User: The target is a bacterial RelE/ParE family toxin from a type II toxin-antitoxin system.

Target sequence: MQQRPQHLDLAMTYSAYREIEMVPQDAVEHVSQAILALADDPCPEGAVMLEDARGCYYLAVDGWYILYHLSEGMDSLTILGVLDGPEHTVH

Starting nanobody, numbered sequentially along the chain: EVQLVESGGGLVQPGRSLTLSCAASGFTKSPFNMGWYRQAPGKQRELVAAIFIGTPVYADSVKGRFTISRDNAKNSIYLQMNSLRPEDTALYYCAAGVFEEPQTYWGQGTQVTVSS

The predicted pose of the binder on its target:
């Protein structure tokens, strides 16, 4: 079977949901579109794999960092956080 | 039990309009993401439109022609499809994501066929 991904299940933590609510109106559409697009293409151009967190990536959109985990079987993708600026990737 | 029930599909001529509806039940909280995906035979399922945490998002191929809306009181979403084209022919699925669950919930789909 080709290893080409289909649409991945998109999950979200409650903390990520709350962080998305803080994204200003001038960025929220672009950030939301990028998050939804990850389900069709989980490793887009510009995505960066985190070396110290297995299966975790971030993608920068309009100065907002979308942190996500991609399951080993590439069946699901979980949004872990949406953070303003590069220094807020973990806390 | 979570259920998503689509309706409104059918056979229409190019240039005409359809409205799809999706009624959700059985959720203990509102899903963070509800939307429409479509799949034509032999093709990958693709996003059409979604309400993602209150923000409407559209695929480029439908922007300007399709409008998604949500009625929170009825736990329903709608897709207004204008200026339909033969390439819009597909099985349209309602989908919903729930916090802290890795699984997307899917309806059974409603067929939209655009043909002369």

Advisor: Every structure and outcome here is computed by a predictive model, not measured.

User: What happens with Thr55Gly and Pro102Trp together in the binder?

Advisor: Thr55 sits in CDR2 and Pro102 in CDR3. The model cannot place the starting nanobody reliably, so neither has known contacts. This candidate comes out behind in the prediction, and the start remains the baseline. Its placement is also uncertain, leaving no structural explanation and no way to separate the two mutations.

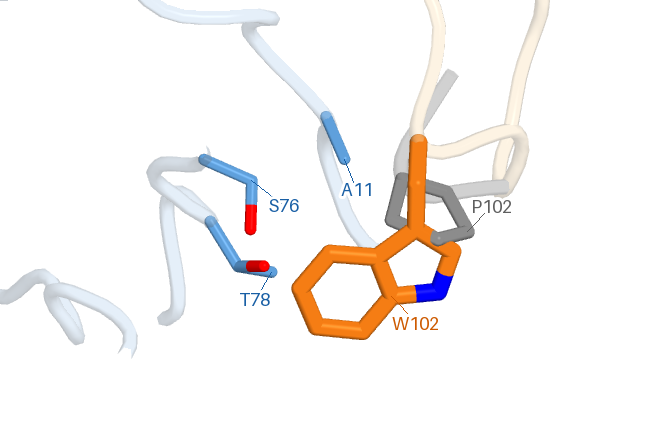
Pro102Trp with target Ala11, Ser76 and Thr78; close-ups show the old side chain in gray, the new one in orange and target residues in blue. Here and below, any dashes link polar atoms that lie close in one sampled model; only those that persist from model to model count as bonds in the text.

User: What about Phe52Gln?

Advisor: This replaces an aromatic ring in CDR2, whose partners are uncertain, with a polar amide. Predicted binding is reduced, so the mutation is dropped. The candidate has no dependable position on the target, so contacts cannot say why.

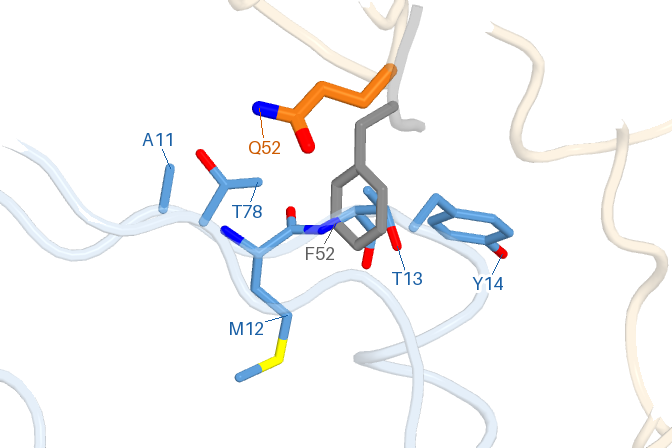
Phe52Gln, with the old binder laid onto the new pose, beside target Ala11, Met12, Thr13 and Tyr14.

User: And Phe52Tyr combined with Thr55Ile?

Advisor: Neither CDR2 residue has an established partner; the first mutation adds a hydroxyl and the second removes one. By the model, the pair is less likely to bind, and the baseline stays. The placement remains unresolved, and either mutation could be responsible.

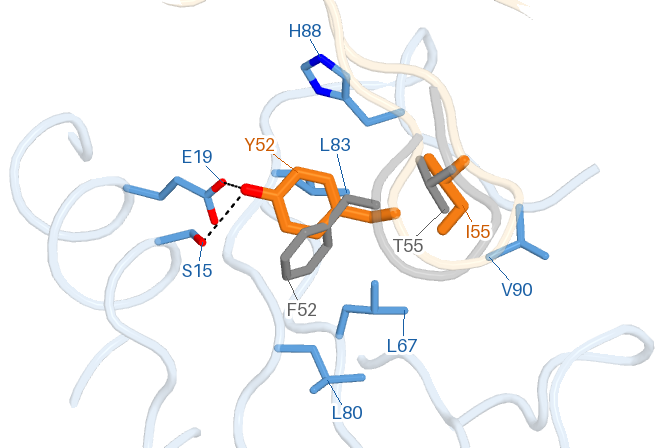
Phe52Tyr and Thr55Ile, with the old binder laid onto the new pose, among target residues including Ser15, Glu19, Leu67 and Leu83.

User: How does Phe52Leu fare?

Advisor: The same ring, still without defined contacts, gives way to a smaller, branched hydrocarbon. This is predicted to strengthen binding greatly, and it becomes the baseline. The nanobody now has a clear position, with Leu52 against Ser32, Ile35 and Leu36 on a target helix. That patch probably suits a compact nonpolar group, with phenylalanine too bulky and glutamine too polar.

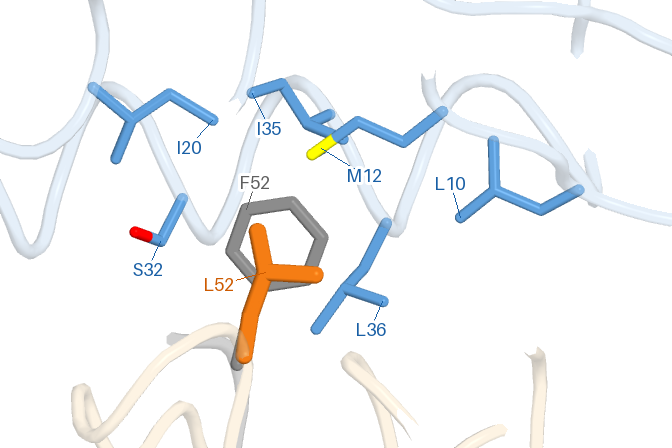
Phe52Leu with target Leu10, Met12, Ile20, Ser32, Ile35 and Leu36.

User: With Leu52 in place, what does Phe32Ser do?

Advisor: The binder's Phe32, in CDR1, lies across Leu10, Ala11 and Met12 of a target strand. Serine is predicted to weaken binding, so phenylalanine stays. Ser32 only grazes target Met12, and the binder's Leu47 loses its contact with target Leu36. A small polar side chain apparently cannot cover the nonpolar surface that the ring does.

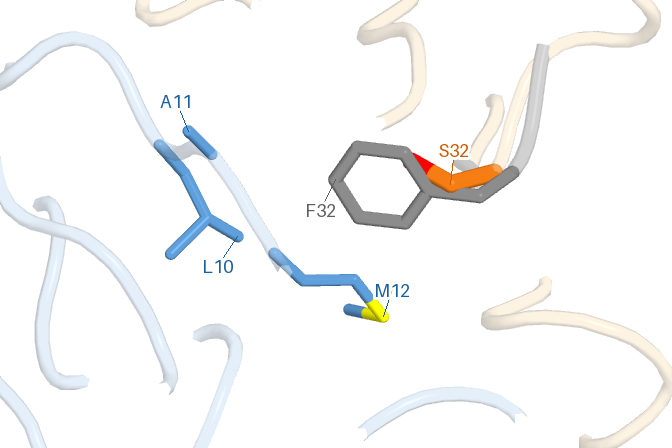
Phe32Ser beside target Leu10, Ala11 and Met12.

User: What is the effect of Gln103Glu?

Advisor: Gln103, in CDR3, just brushes the target's Asp9. The candidate comes out behind in the prediction and is set aside. Glutamate makes the same faint contact, so packing does not explain the result. Repulsion between the new negative charge and that aspartate is a plausible cause.

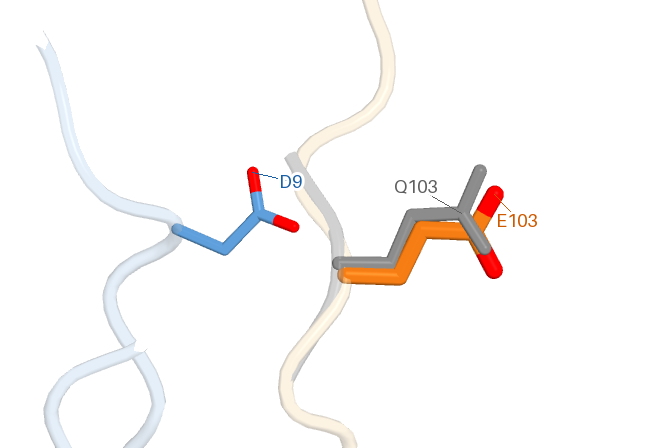
Gln103Glu beside target Asp9.

User: And Gly97Asn?

Advisor: Gly97, in CDR3, has no side chain and no consistent contact with the target. Predicted binding is greatly improved, and Asn97 joins the baseline. It rests against target Leu10 and hydrogen-bonds to that residue's backbone, while the binder's Thr104 gives up a hydrogen bond to target Asp9. The short amide seems to fill a gap and satisfy a backbone group on the strand, outweighing that loss.

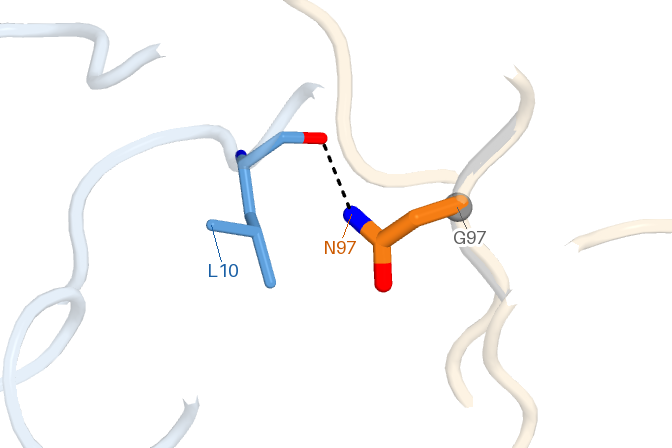
Gly97Asn beside target Leu10.

User: What if Ile53Val and Phe99Met come together?

Advisor: Ile53, in CDR2, contacts target Met12, Tyr17 and Ile20, while Phe99, in CDR3, meets target Met12, Tyr14 and Tyr17. The pair comes out ahead in the prediction, and both are carried forward. Each position keeps its partners, and Met99 adds target Thr13. The binder's Phe32 also reaches target Tyr17, although its Thr55 leaves target Glu29 and its Glu100 loses a hydrogen bond to the backbone of target Tyr14. Smaller or more flexible side chains may settle more easily here, but neither mutation can be credited alone.

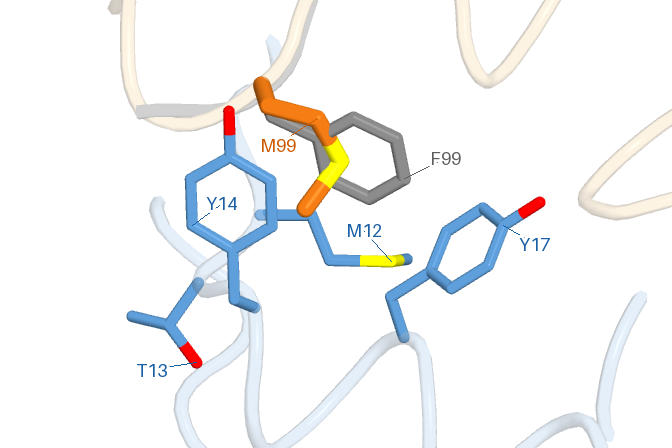
Phe99Met with target Met12, Thr13, Tyr14 and Tyr17.

User: How about Asn33Trp?

Advisor: Asn33, in CDR1, makes only glancing contact with target Leu10 and Leu36. Tryptophan is predicted to destabilize the complex and is not kept. It presses against target Leu36, and the binder's Pro102 gains target Ala11 and Ser76. However, binder Val53 loses target Met12, and binder Thr104 switches a hydrogen bond from the target's Leu10 backbone to Asp9. The large ring may displace interactions worth more than those it adds.

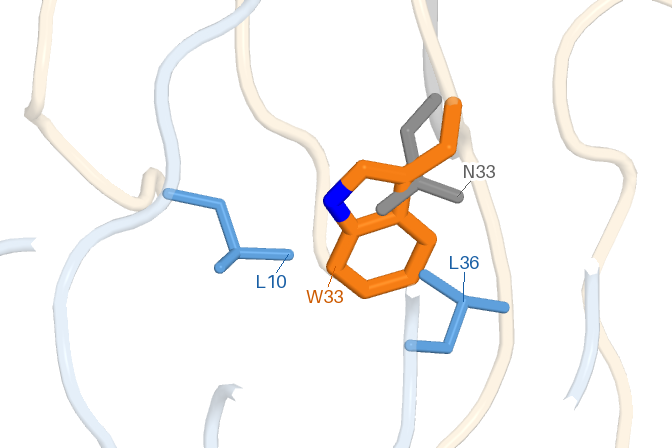
Asn33Trp with target Leu10 and Leu36.

User: What does Asn97Gln change?

Advisor: It lengthens by one carbon the side chain that touches target Leu10 and bonds to its backbone. The model rates this candidate less likely to bind, so Asn97 stays. Glutamine still touches that leucine but bonds to target His7 instead, and binder Thr104 again trades the target's Leu10 backbone for Asp9. Since the amide is the same, its reach is probably what matters.

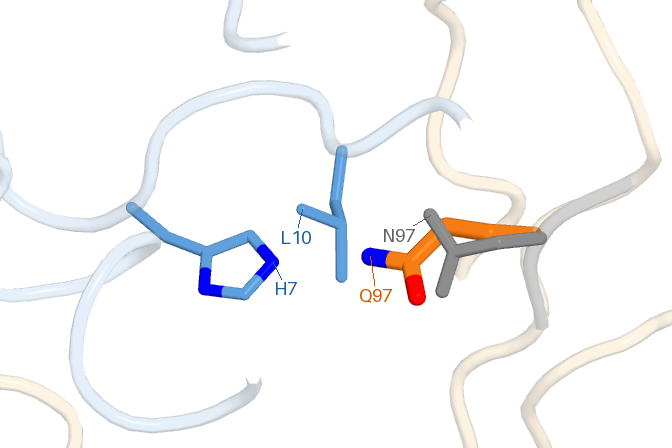
Asn97Gln with target His7 and Leu10.

User: And Thr104Asp?

Advisor: Thr104, in CDR3, hydrogen-bonds to target Asp9 through its own backbone and also bonds to the backbone of target Leu10. Predicted binding is sharply reduced, and threonine is retained. The model no longer settles on a placement, so there are no new contacts to read. Aspartate may both disrupt the bonding to the strand and bring a negative charge too near target Asp9.

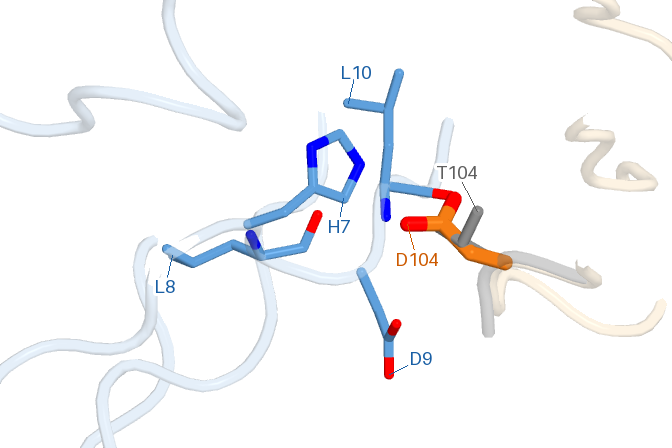
Thr104Asp, with the two designs overlaid, beside target His7, Leu8, Asp9 and Leu10.

User: What happens with Lys29Gln?

Advisor: Lys29, in CDR1, forms a hydrogen bond with target Tyr14. Predicted binding is essentially unchanged, and the baseline keeps lysine. Glutamine bonds to the same tyrosine, which suggests that the positive charge is dispensable.

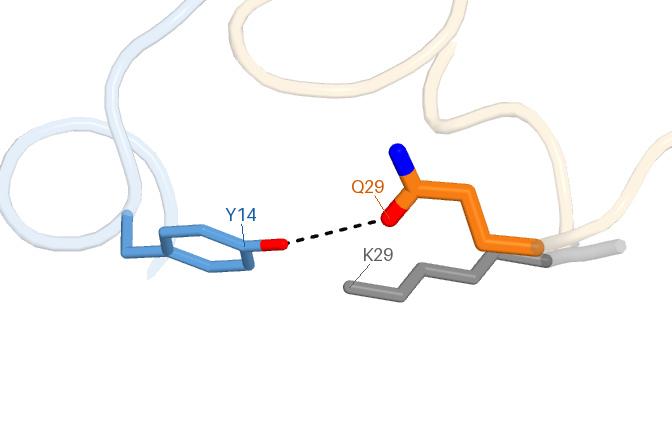
Lys29Gln beside target Tyr14.

User: How does Asn97Leu compare with the baseline?

Advisor: This exchanges the amide bonded to the backbone of target Leu10 for a hydrocarbon of similar size. The candidate comes out far behind in the prediction and is discarded. Leu97 still lies against the target's leucine, but its side chain cannot hydrogen-bond. Binder Thr104 also shifts from that backbone to target Asp9, while binder Pro102 gains target Ala11. Nonpolar contact appears to be a poor substitute for the bonds to the strand.

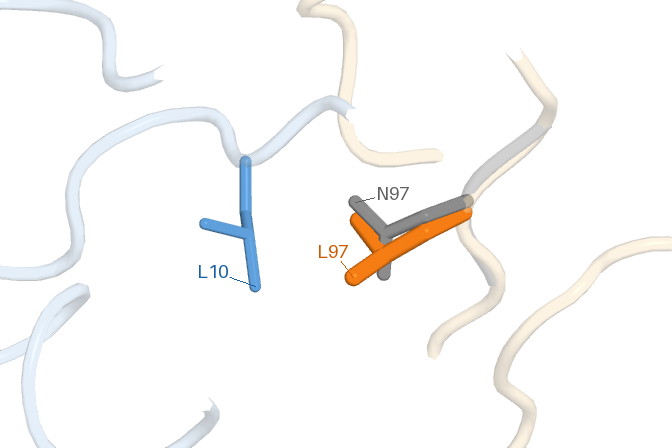
Asn97Leu beside target Leu10.

User: What about Val57Phe?

Advisor: Val57, in CDR2, sits against Ser32, Gln33 and Leu36 on the target helix. The mutation is predicted to weaken binding, so valine remains. Phe57 keeps target Gln33 and Leu36 but loses Ser32, while binder Ala50 gains target Leu36 and binder Thr55 regains target Glu29. The contacts give no clear explanation, though the ring may fit the helix less snugly.

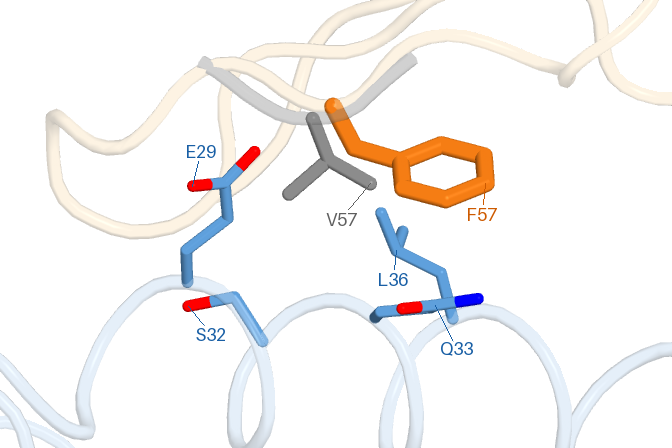
Val57Phe with target Glu29, Ser32, Gln33 and Leu36.

User: And Lys29Asp?

Advisor: This reverses the charge of the binder residue that bonds to target Tyr14. It comes out about level in the prediction, leaving the baseline as it is. Asp29 hardly reaches the tyrosine, while binder Glu100 recovers its hydrogen bond to that residue's backbone. Either the two changes offset each other or the lysine's bond contributes little.

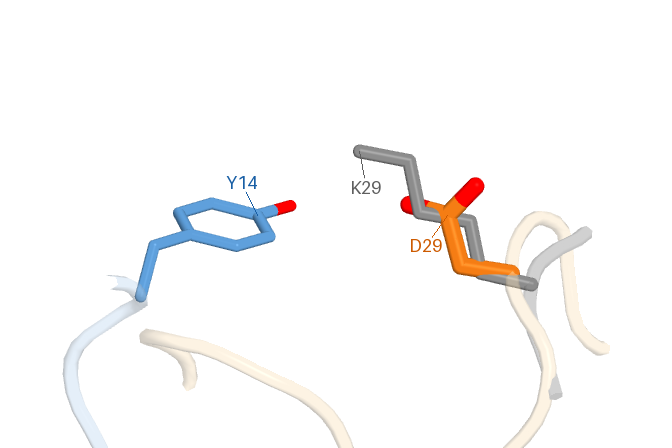
Lys29Asp beside target Tyr14.

User: What if Lys29Asp is paired with Met99Leu?

Advisor: In the baseline, Lys29 bonds to target Tyr14, and Met99 spans target Met12, Thr13, Tyr14 and Tyr17. By the model, this candidate is about as likely to bind, and neither mutation is adopted. Asp29 has no lasting contact, and Leu99 keeps every partner except target Thr13. Binder Thr55 picks up target Glu29, and binder Glu100 bonds to the backbone of target Tyr14. As Lys29Asp alone is also neutral, leucine seems an adequate stand-in at position 99.

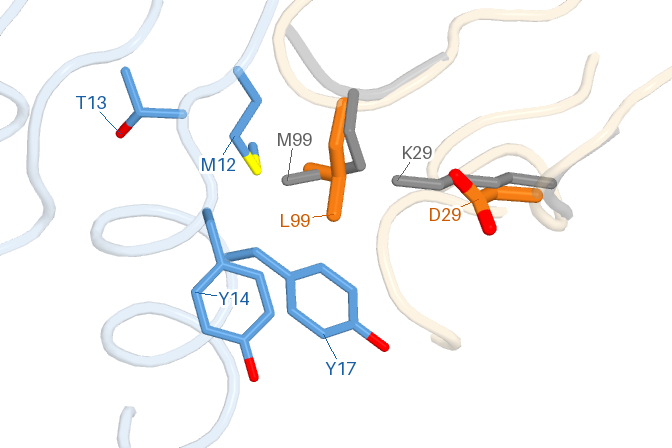
Met99Leu and Lys29Asp with target Met12, Thr13, Tyr14 and Tyr17.

User: What does Asn97Lys do?

Advisor: A long, positively charged side chain replaces the amide that bonds to the backbone of target Leu10. It is predicted to destabilize the complex severely, so Asn97 stays. Like glutamine, lysine touches that leucine but bonds to target His7, and binder Thr104 swaps the target's Leu10 backbone for Asp9. Lysine probably overshoots the backbone, and confining its charge at the interface may add a further cost.

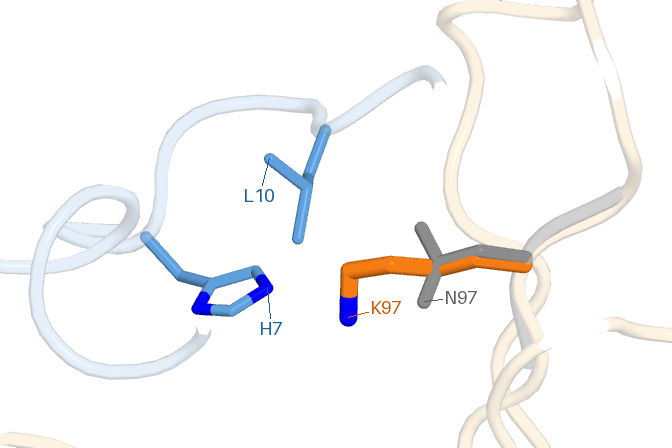
Asn97Lys with target His7 and Leu10.

User: And Gln103Lys?

Advisor: In the current baseline, Gln103 skims target Asp9 and Leu10. Predicted binding is about the same, and glutamine stays. Lysine touches both just as lightly. A positive charge thus brings no evident gain where a negative one is unfavorable on an earlier baseline, perhaps because lysine never pairs closely with the aspartate.

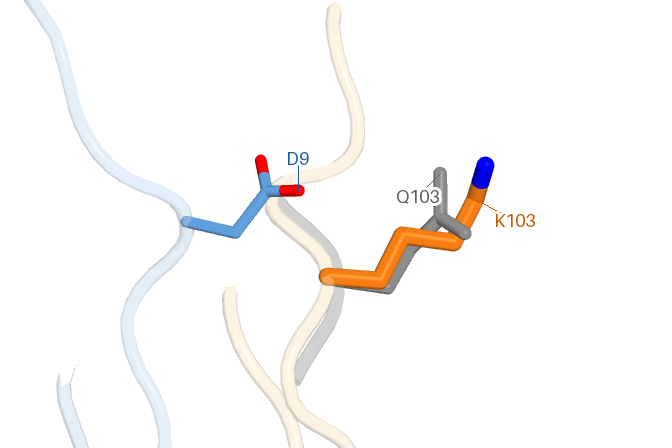
Gln103Lys beside target Asp9.

User: Which design ranks highest overall?

Advisor: It is the baseline carrying Phe52Leu, Ile53Val, Gly97Asn and Phe99Met. It comes out far ahead of the start in the prediction, with a confidently modelled interface.

Its sequence is: EVQLVESGGGLVQPGRSLTLSCAASGFTKSPFNMGWYRQAPGKQRELVAAILVGTPVYADSVKGRFTISRDNAKNSIYLQMNSLRPEDTALYYCAANVMEEPQTYWGQGTQVTVSS

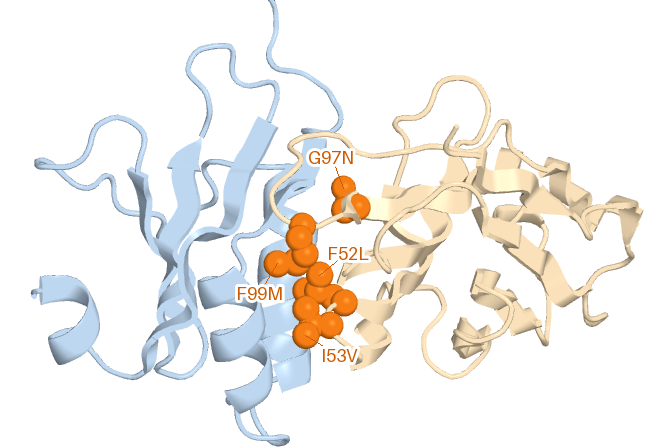
The whole final complex, with the target in pale blue, the binder in pale orange and side chains that differ from the start as orange spheres.

User: What does this target want from a binder?

Advisor: The predictions favor hydrogen bonds from CDR3 to the target strand running from Asp9 to Met12. The binder's Asn97 and Thr104 bond to the backbone of target Leu10, and its Glu100 pairs backbone to backbone with target Met12. Short, neutral, polar side chains suit binder positions 97 and 104.

Around these bonds, the predictions favor well-fitted nonpolar contact. On the binder, that means an aromatic ring at 32 over the strand, compact Leu52 and Val57 against the helix bearing target Leu36, and Val53 with methionine or leucine at 99 near target Met12 and Tyr17. Binder position 29 tolerates either charge, and 103 accepts glutamine or lysine.

The changes to avoid in the binder, by the model, are acidic residues at 103 and 104 near target Asp9, large rings at 33, 52 and 57, polar replacements such as Ser32 or Gln52, and a longer or nonpolar side chain at 97.